Target, the plasmid stabilization protein ParE from Alphaproteobacteria: MRGKRIVSLAAAAQADLDNIAAWTTDNFGPSQAESYIEAIVDTIDELTAQNSPSRSLARDEVAKGMRTLHMRKRGRRGRHFLLYSETEEEVKIQRVLHDGMELSRHLPREDV

Starting design, a 64-residue minibinder: MKVTFILKIKDGKVEILESTKPFTPRQLRILNTLARLFPNDGNSDEEIHKQITKFAEYFKRPPQ

A model of the two together, with the target as the first chain:
Amino acid sequence: MRGKRIVSLAAAAQADLDNIAAWTTDNFGPSQAESYIEAIVDTIDELTAQNSPSRSLARDEVAKGMRTLHMRKRGRRGRHFLLYSETEEEVKIQRVLHDGMELSRHLPREDV
Amino acid sequence: MKVTFILKIKDGKVEILESTKPFTPRQLRILNTLARLFPNDGNSDEEIHKQITKFAEYFKRPPQ
Repeated sequence: MRGKRIVSLAAAAQADLDNIAAWTTDNFGPSQAESYIEAIVDTIDELTAQNSPSRSLARDEVAKGMRTLHMRKRGRRGRHFLLYSETEEEVKIQRVLHDGMELSRHLPREDV
Repeated sequence: MKVTFILKIKDGKVEILESTKPFTPRQLRILNTLARLFPNDGNSDEEIHKQITKFAEYFKRPPQ
């Protein structure tokens, strides 16, 4: 597996995934939750490649070195996006956020 | 009816030891991916097992 990067989830991103799964299960049932989580993990897997996908967007205006990558489901833009930072060798998923949220309020640091 | 299962994680892979309903290949692929992504920054094996178990429970929750 040449040219792969190590991808990990920050604790906040792990909590985001748990909350998404719980909410989707409660509101749409387990089959929908399964499908939605699969789409998110497939999107995360795109970041194991040497380079971020071309649809990834730099978000240095929010925080230096940050990028976003919207999930896709059935070729369409999904409702969540990954907020992540990267180096040549590693990708850290900082958050998994709903597209109706303001980025500045959900940066990977303490927020009361 | 309540669905029950027992799983363990070995070498970043989920093994289903028992289940009242089988996990689908899709469910197992998702769980195995999460088992690879969750280990980081001092997570204990127990914490990772707990997190993976929560996702398995979501997938097995009966519909309303």

The site combines a helical surface of ParE with a neighbouring strand. The target's Val7, Leu9, Leu17, Ala21, Ile37, Val41 and Ile44 offer nonpolar surface, bordered by its acidic Asp18, Asp26, Glu34, Glu38, Asp42 and Asp45. The binder meets this site mainly with two helices. Every structure and binding change described here is a computational prediction, unconfirmed by measurement.

Each candidate edits the running best, initially the starting design, and is compared with it.

## Candidate 1: Arg29Asn and Phe59Ile

Binder Arg29, in the first helix, grazes target Glu38, and Phe59, in the second, rests against target Glu34. For this variant, predicted affinity falls, and the edits are dropped. Asn29 has no lasting contact, Ile59 still meets Glu34, and binder Gln51 loses its hydrogen bond to target Gln14. Removing a positive charge near acidic residues or shrinking the aromatic side chain could be responsible.

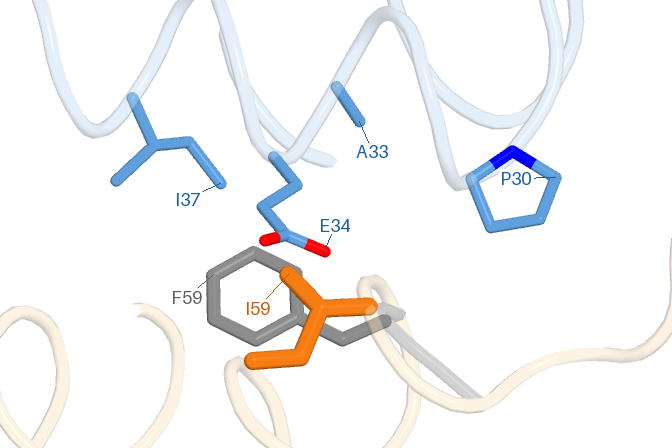
Phe59Ile near target Glu34 and Ile37, with the old side chain gray, the new one orange and target residues blue. Throughout, dashed lines are the polar contacts of just the one model drawn; a bond that most other predictions lack is treated as absent in the text.

## Candidate 2: Leu37Asp and Asn40Arg

In the binder's first helix, Leu37 nestles against target Val7, Leu9 and Ile44, while Asn40 hydrogen-bonds to the Leu9 backbone. The variant shows greatly reduced predicted binding and is discarded. Asp37 makes only a backbone hydrogen bond with Leu9, and Arg40 finds no regular partner. A carboxylate probably suits this nonpolar patch poorly, though losing Asn40 may also matter.

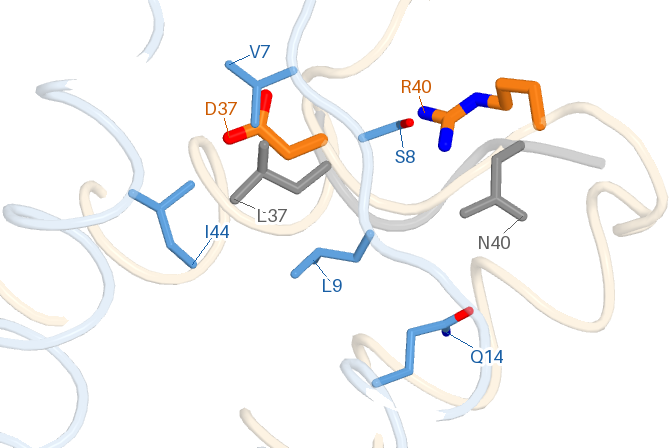
Leu37Asp and Asn40Arg beside target Val7, Leu9 and Ile44.

## Candidate 3: Thr33Ser and Asn43Ser

Binder Thr33, in the first helix, leans on target Val41, and loop residue Asn43 brushes target Gln14. These edits probably make no difference to predicted binding and are not kept. Ser33 only skims Val41 and Asp45, and Ser43 remains marginal, suggesting that threonine's methyl group contributes little.

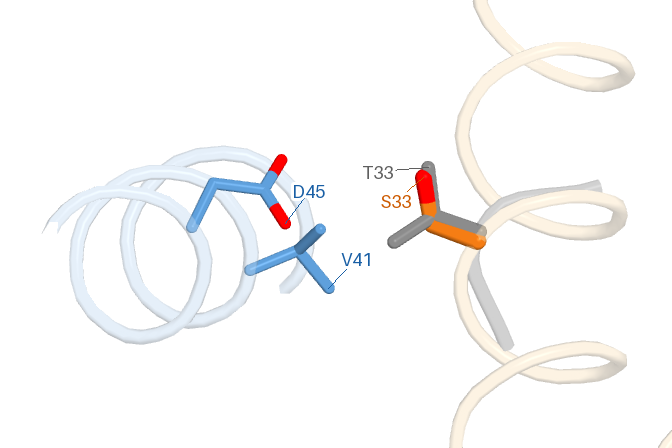
Thr33Ser with target Val41 and Asp45.

## Candidate 4: Asn43Asp and Gln51Met

Binder Asn43 lies at the edge of target Gln14, to which Gln51 hydrogen-bonds from the second helix. With these edits, the complex is expected to form about as readily, so the running best stands. Asp43 loses touch, while Met51 lies against target Gln14 and Asp18. Packing may substitute for the hydrogen bond.

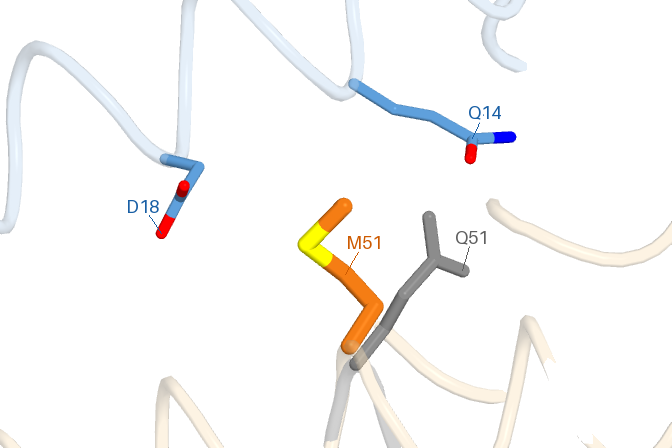
Gln51Met with target Gln14 and Asp18.

## Candidate 5: Leu34Glu and Leu37Phe

Both binder leucines are in the first helix, Leu34 against target Val41 and Leu37 against Val7, Leu9 and Ile44. The modelled binder is likely far looser than the running best and is set aside. It cannot be placed reliably on the target, so its contacts are unknown. Charge on a nonpolar surface, or a ring too bulky for it, could explain this.

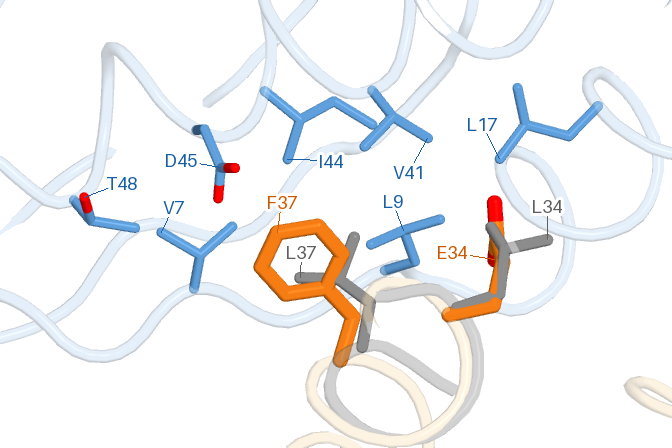
Leu34Glu and Leu37Phe with target Val7, Leu9, Val41 and Ile44.

## Candidate 6: His49Lys and Lys54Arg

In the binder's second helix, His49 does not engage the target, while Lys54 forms a salt bridge with target Asp18. Predicted affinity rises, and this variant becomes the running best. Lys49 stays off the interface, and Arg54 keeps the bridge. Arginine's broad guanidinium group may hold Asp18 better, or the added charge of Lys49 may suit the acidic site; the contacts cannot decide.

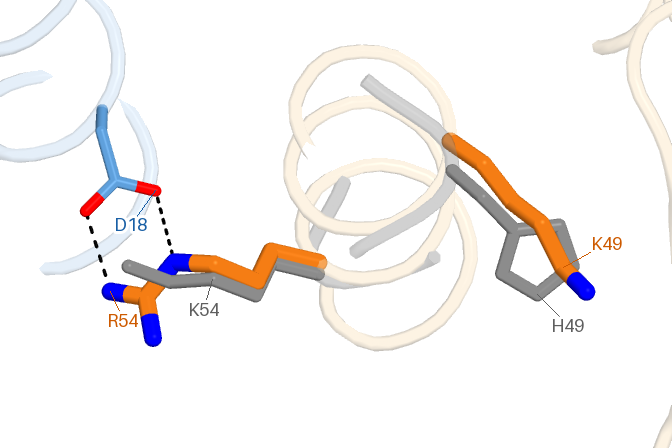
His49Lys and Lys54Arg, with target Asp18.

## Candidate 7: Asp41Glu and Lys60Gln

Binder Asp41, in the first helix, pairs with target Lys92 in the starting design but has no lasting contact in the running best. Neither does Lys60, in the second helix. The variant shows essentially unchanged predicted binding and is not adopted. Neither replacement engages the target, which fits the level result.

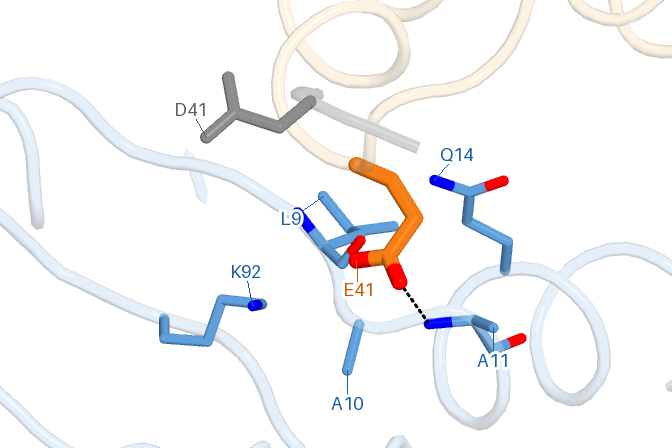
Asp41Glu near target Leu9, Ala10 and Lys92, with the old binder laid onto the new pose.

## Candidate 8: Asp41Glu and Gln51Leu

Binder Asp41 is unpaired, and Gln51 hydrogen-bonds to target Gln14. The edits probably leave predicted binding where it is, and the running best remains. Glu41 is also unpaired, while Leu51 settles against target Gln14 and Asp18 as methionine does. This position appears to accept a sizeable nonpolar side chain.

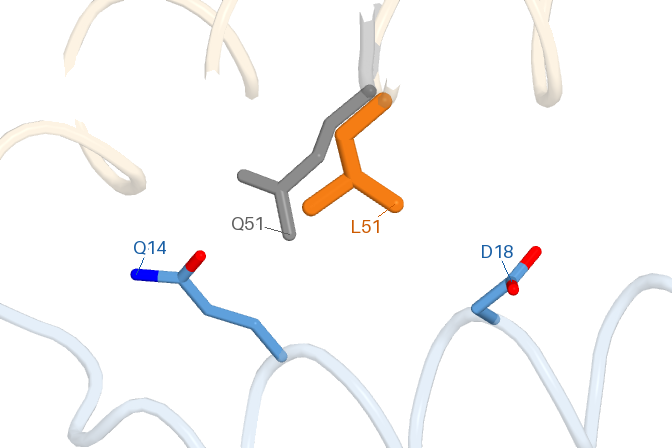
Gln51Leu with target Gln14 and Asp18.

## Candidate 9: Leu37Glu and Arg61Pro

Binder Leu37 covers target Val7, Leu9 and Ile44. Arg61, in the loop after the second helix, touches target Thr25 and forms a salt bridge with Asp26. With these edits, the complex is expected to form far less readily, and they are dropped. No dependable binding geometry emerges. Putting charge on the nonpolar patch is a plausible cause, but proline also cannot make arginine's salt bridge.

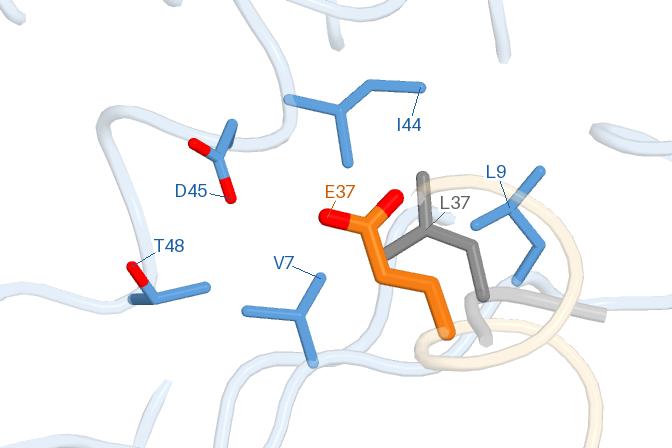
Leu37Glu with target Val7, Leu9 and Ile44.

## Candidate 10: Glu18Ser and Asp41Glu

Neither binder Glu18, in the second strand, nor Asp41 holds on to the target. The modelled binder is likely on par with the running best, which stays. Both replacements remain out of contact, and removing this off-interface negative charge brings no evident benefit.

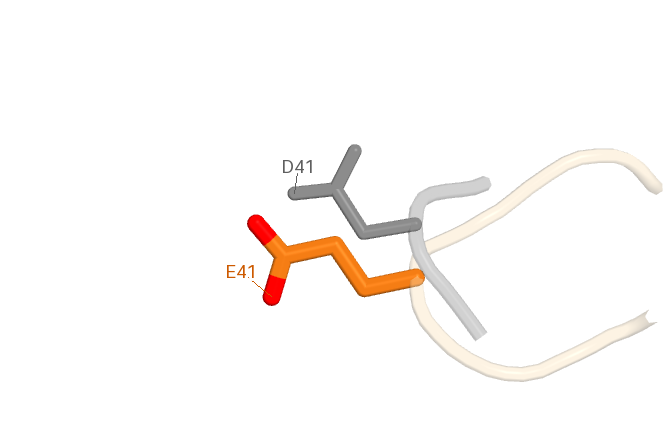
Asp41Glu, with no target residue close enough to draw.

## Candidate 11: Asp41Glu and Lys50Ala

Binder Asp41 and Lys50, the latter in the second helix, both lack regular target partners. Predicted affinity stays level, and the edits are not retained. Neither new residue makes contact. Binder Gln51 loses its hydrogen bond to target Gln14, again suggesting that this bond is dispensable.

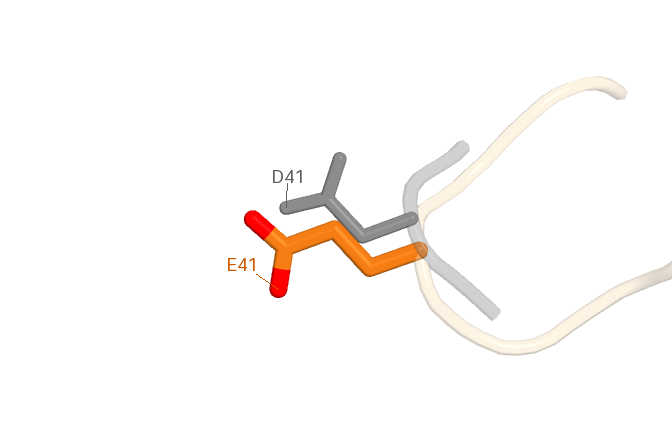
Asp41Glu, with no target residue within drawing range.

## Candidate 12: Gln27Phe and Tyr58Trp

Binder Gln27, in the first helix, rests on target Glu34. Tyr58, in the second, lies across target Asp18, Ala21 and Ala22 and hydrogen-bonds to Asp18. The variant shows sharply reduced predicted binding and is discarded. Phe27 still meets Glu34, but Trp58 retains only Ala22. Binder Phe38 and Asn40 also lose hydrogen bonds, while other contacts appear. Tryptophan lacks tyrosine's hydroxyl, and either new ring may shift the fit.

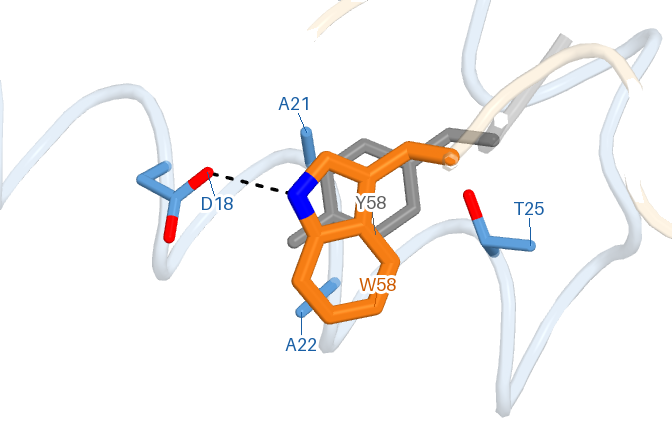
Tyr58Trp with target Asp18, Ala21, Ala22 and Thr25.

## Candidate 13: Thr24Tyr and Gln51Thr

Binder loop residue Thr24 grazes target Glu34, and Gln51 hydrogen-bonds to target Gln14. The edits probably impair predicted binding and are left behind. Neither replacement keeps contact. Threonine may be too short to pack as Met51 and Leu51 do, but Tyr24 could equally be the cause.

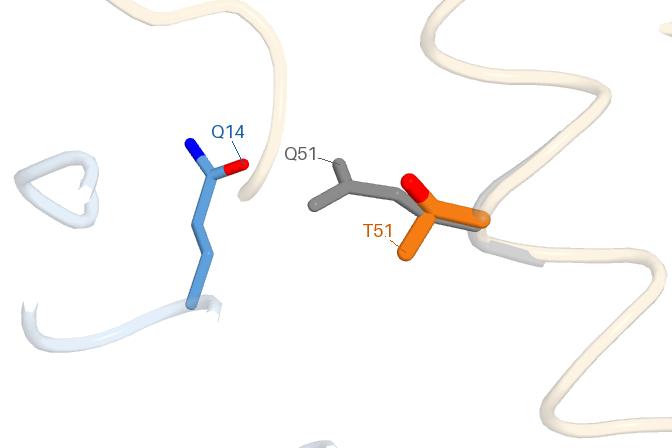
Gln51Thr with target Gln14.

## Candidate 14: Arg26Phe and Pro63Ile

Binder Arg26, in the first helix, lies along target Glu34, hydrogen-bonds to Ser35 and forms a salt bridge with Glu38. Pro63, in the tail, brushes target Pro30. With these edits, the complex is expected to form much less readily, so the running best holds. Phe26 contacts both glutamates without any polar bond, while Ile63 sits against Pro30. Losing a positive charge at this acidic spot seems the likelier cause.

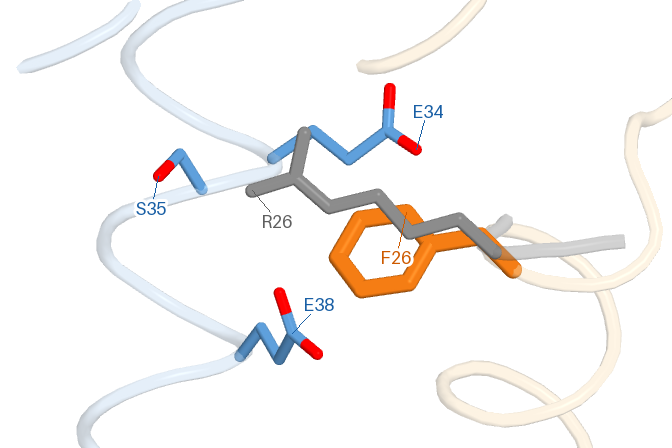
Arg26Phe with target Glu34, Ser35 and Glu38.

## Candidate 15: Phe55Leu and Phe59Asn

In the binder's second helix, Phe55 covers target Leu17, Asp18, Ala21 and Ile37, and Phe59 meets target Glu34 and Ile37. The modelled binder is likely much looser than the running best and is dropped. Its position on the target is uncertain. Removing both rings probably leaves this surface poorly filled, though their separate contributions are unknown.

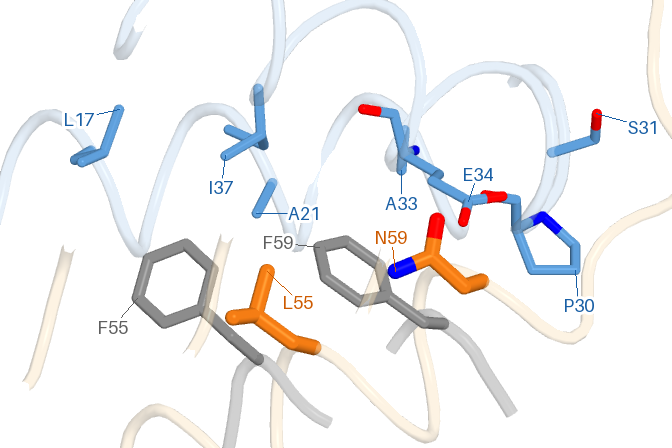
Phe55Leu and Phe59Asn near target Leu17, Ala21, Glu34 and Ile37, with the variant laid onto the earlier pose.

## Candidate 16: Leu37Tyr and Phe55Glu

Binder Leu37 occupies the patch around target Leu9, and Phe55 the one around target Leu17 and Ala21. Predicted affinity falls steeply, and neither edit is kept. The variant has no trustworthy placement. Tyrosine may crowd the first patch, while glutamate would bring negative charge to the second, next to target Asp18.

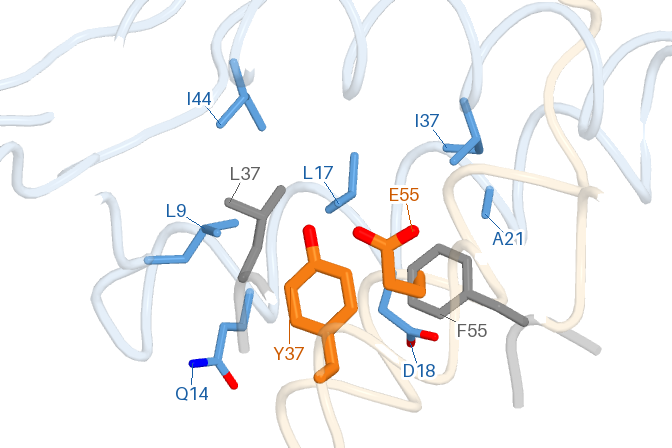
Leu37Tyr and Phe55Glu near target Leu9, Leu17, Asp18 and Ile44, with the variant laid onto the earlier pose.

## Candidate 17: Leu34Ile and Arg61Phe

Binder Leu34 now only skims target Leu17 and Val41, while Arg61 engages target Thr25 and Asp26. The variant shows greatly reduced predicted binding and is set aside. Ile34 remains marginal, and Phe61 moves to target Glu34. Binder Arg26, Gln27 and Phe38 lose contacts as Phe59 and Lys60 gain others. Losing the Asp26 salt bridge may let the binder shift, although isoleucine's branching could contribute.

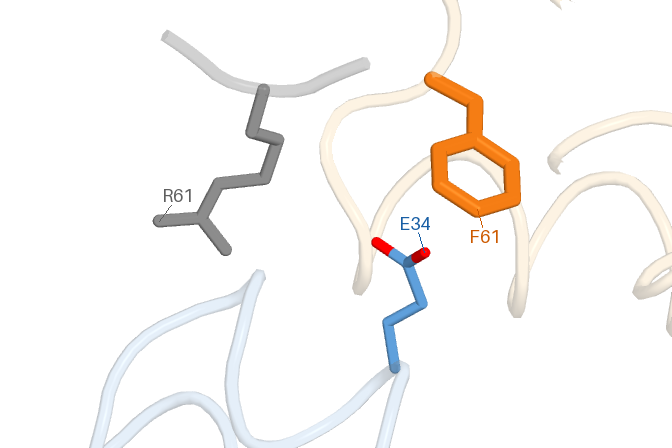
Arg61Phe with target Glu34, the old binder laid onto the new pose.

## Candidate 18: Pro39His and Asp41Glu

In the binder's first helix, Pro39 brushes target Ser8, and Asp41 has no lasting partner. The edits probably improve predicted binding, and both are carried forward. His39 stays out of contact, but Glu41 hydrogen-bonds to target Ser8, lies against Leu9 and Ala10, and forms a salt bridge with Lys92. Binder Asn40 moves its hydrogen bond to the target's Val7 backbone, and Arg29 pairs with target Asp42, while Phe38 and Gln51 lose hydrogen bonds to target Gln14.

Every earlier candidate with Asp41Glu is level, so replacing the rigid proline may let the longer glutamate reach its partners. Pro39His is never tried alone, leaving that explanation an inference.

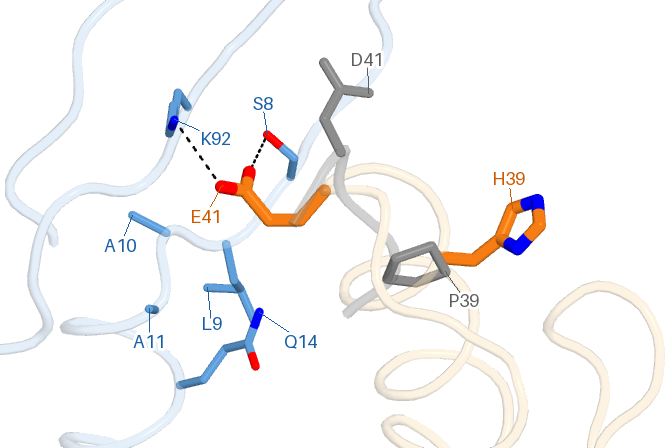
Pro39His and Asp41Glu near target Ser8, Leu9, Ala10 and Lys92, with the old binder laid onto the new pose.

## The final design

The overall best carries Pro39His, Asp41Glu, His49Lys and Lys54Arg. It is predicted to bind far better than the starting design, with a confidently modelled interface.

Final sequence: MKVTFILKIKDGKVEILESTKPFTPRQLRILNTLARLFHNEGNSDEEIKKQITRFAEYFKRPPQ

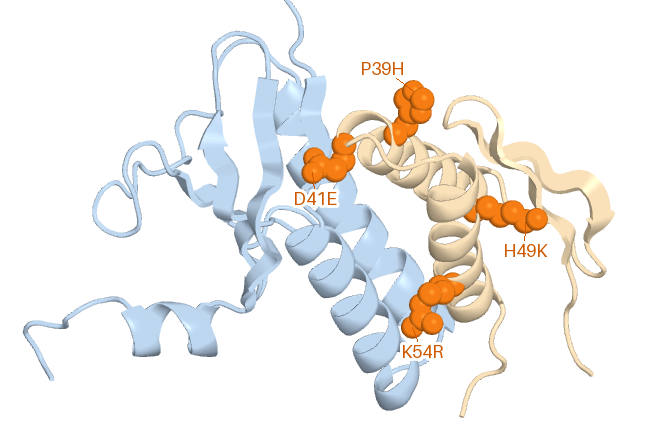
The whole final complex, with the target pale blue, the binder pale orange and side chains that differ from the start as orange spheres.

## What ParE wants from a binder

The predictions favor a nonpolar centre with a charged rim. At the centre, they favor binder Leu37 against target Val7, Leu9 and Ile44, Phe55 over target Leu17 and Ala21, and Phe59 beside target Ile37. Binder Tyr58 combines packing with a hydrogen bond to target Asp18.

At the rim, they favor binder arginines facing target acids: Arg26 with Glu34 and Glu38, Arg29 with Glu38 and Asp42, Arg54 with Asp18, and Arg61 with Asp26. Along the target's strand, they favor binder Asn40 bonding to the backbone and, with histidine replacing Pro39, Glu41 reaching target Ser8 and Lys92. Binder position 51 tolerates glutamine, methionine or leucine.

The predictions argue against acidic or aromatic residues at binder position 37, smaller or charged ones at 55, tryptophan at 58, and giving up the charge at 26 or 61. Because every candidate carries two edits, each preference is inferred from pairs rather than established for one position alone.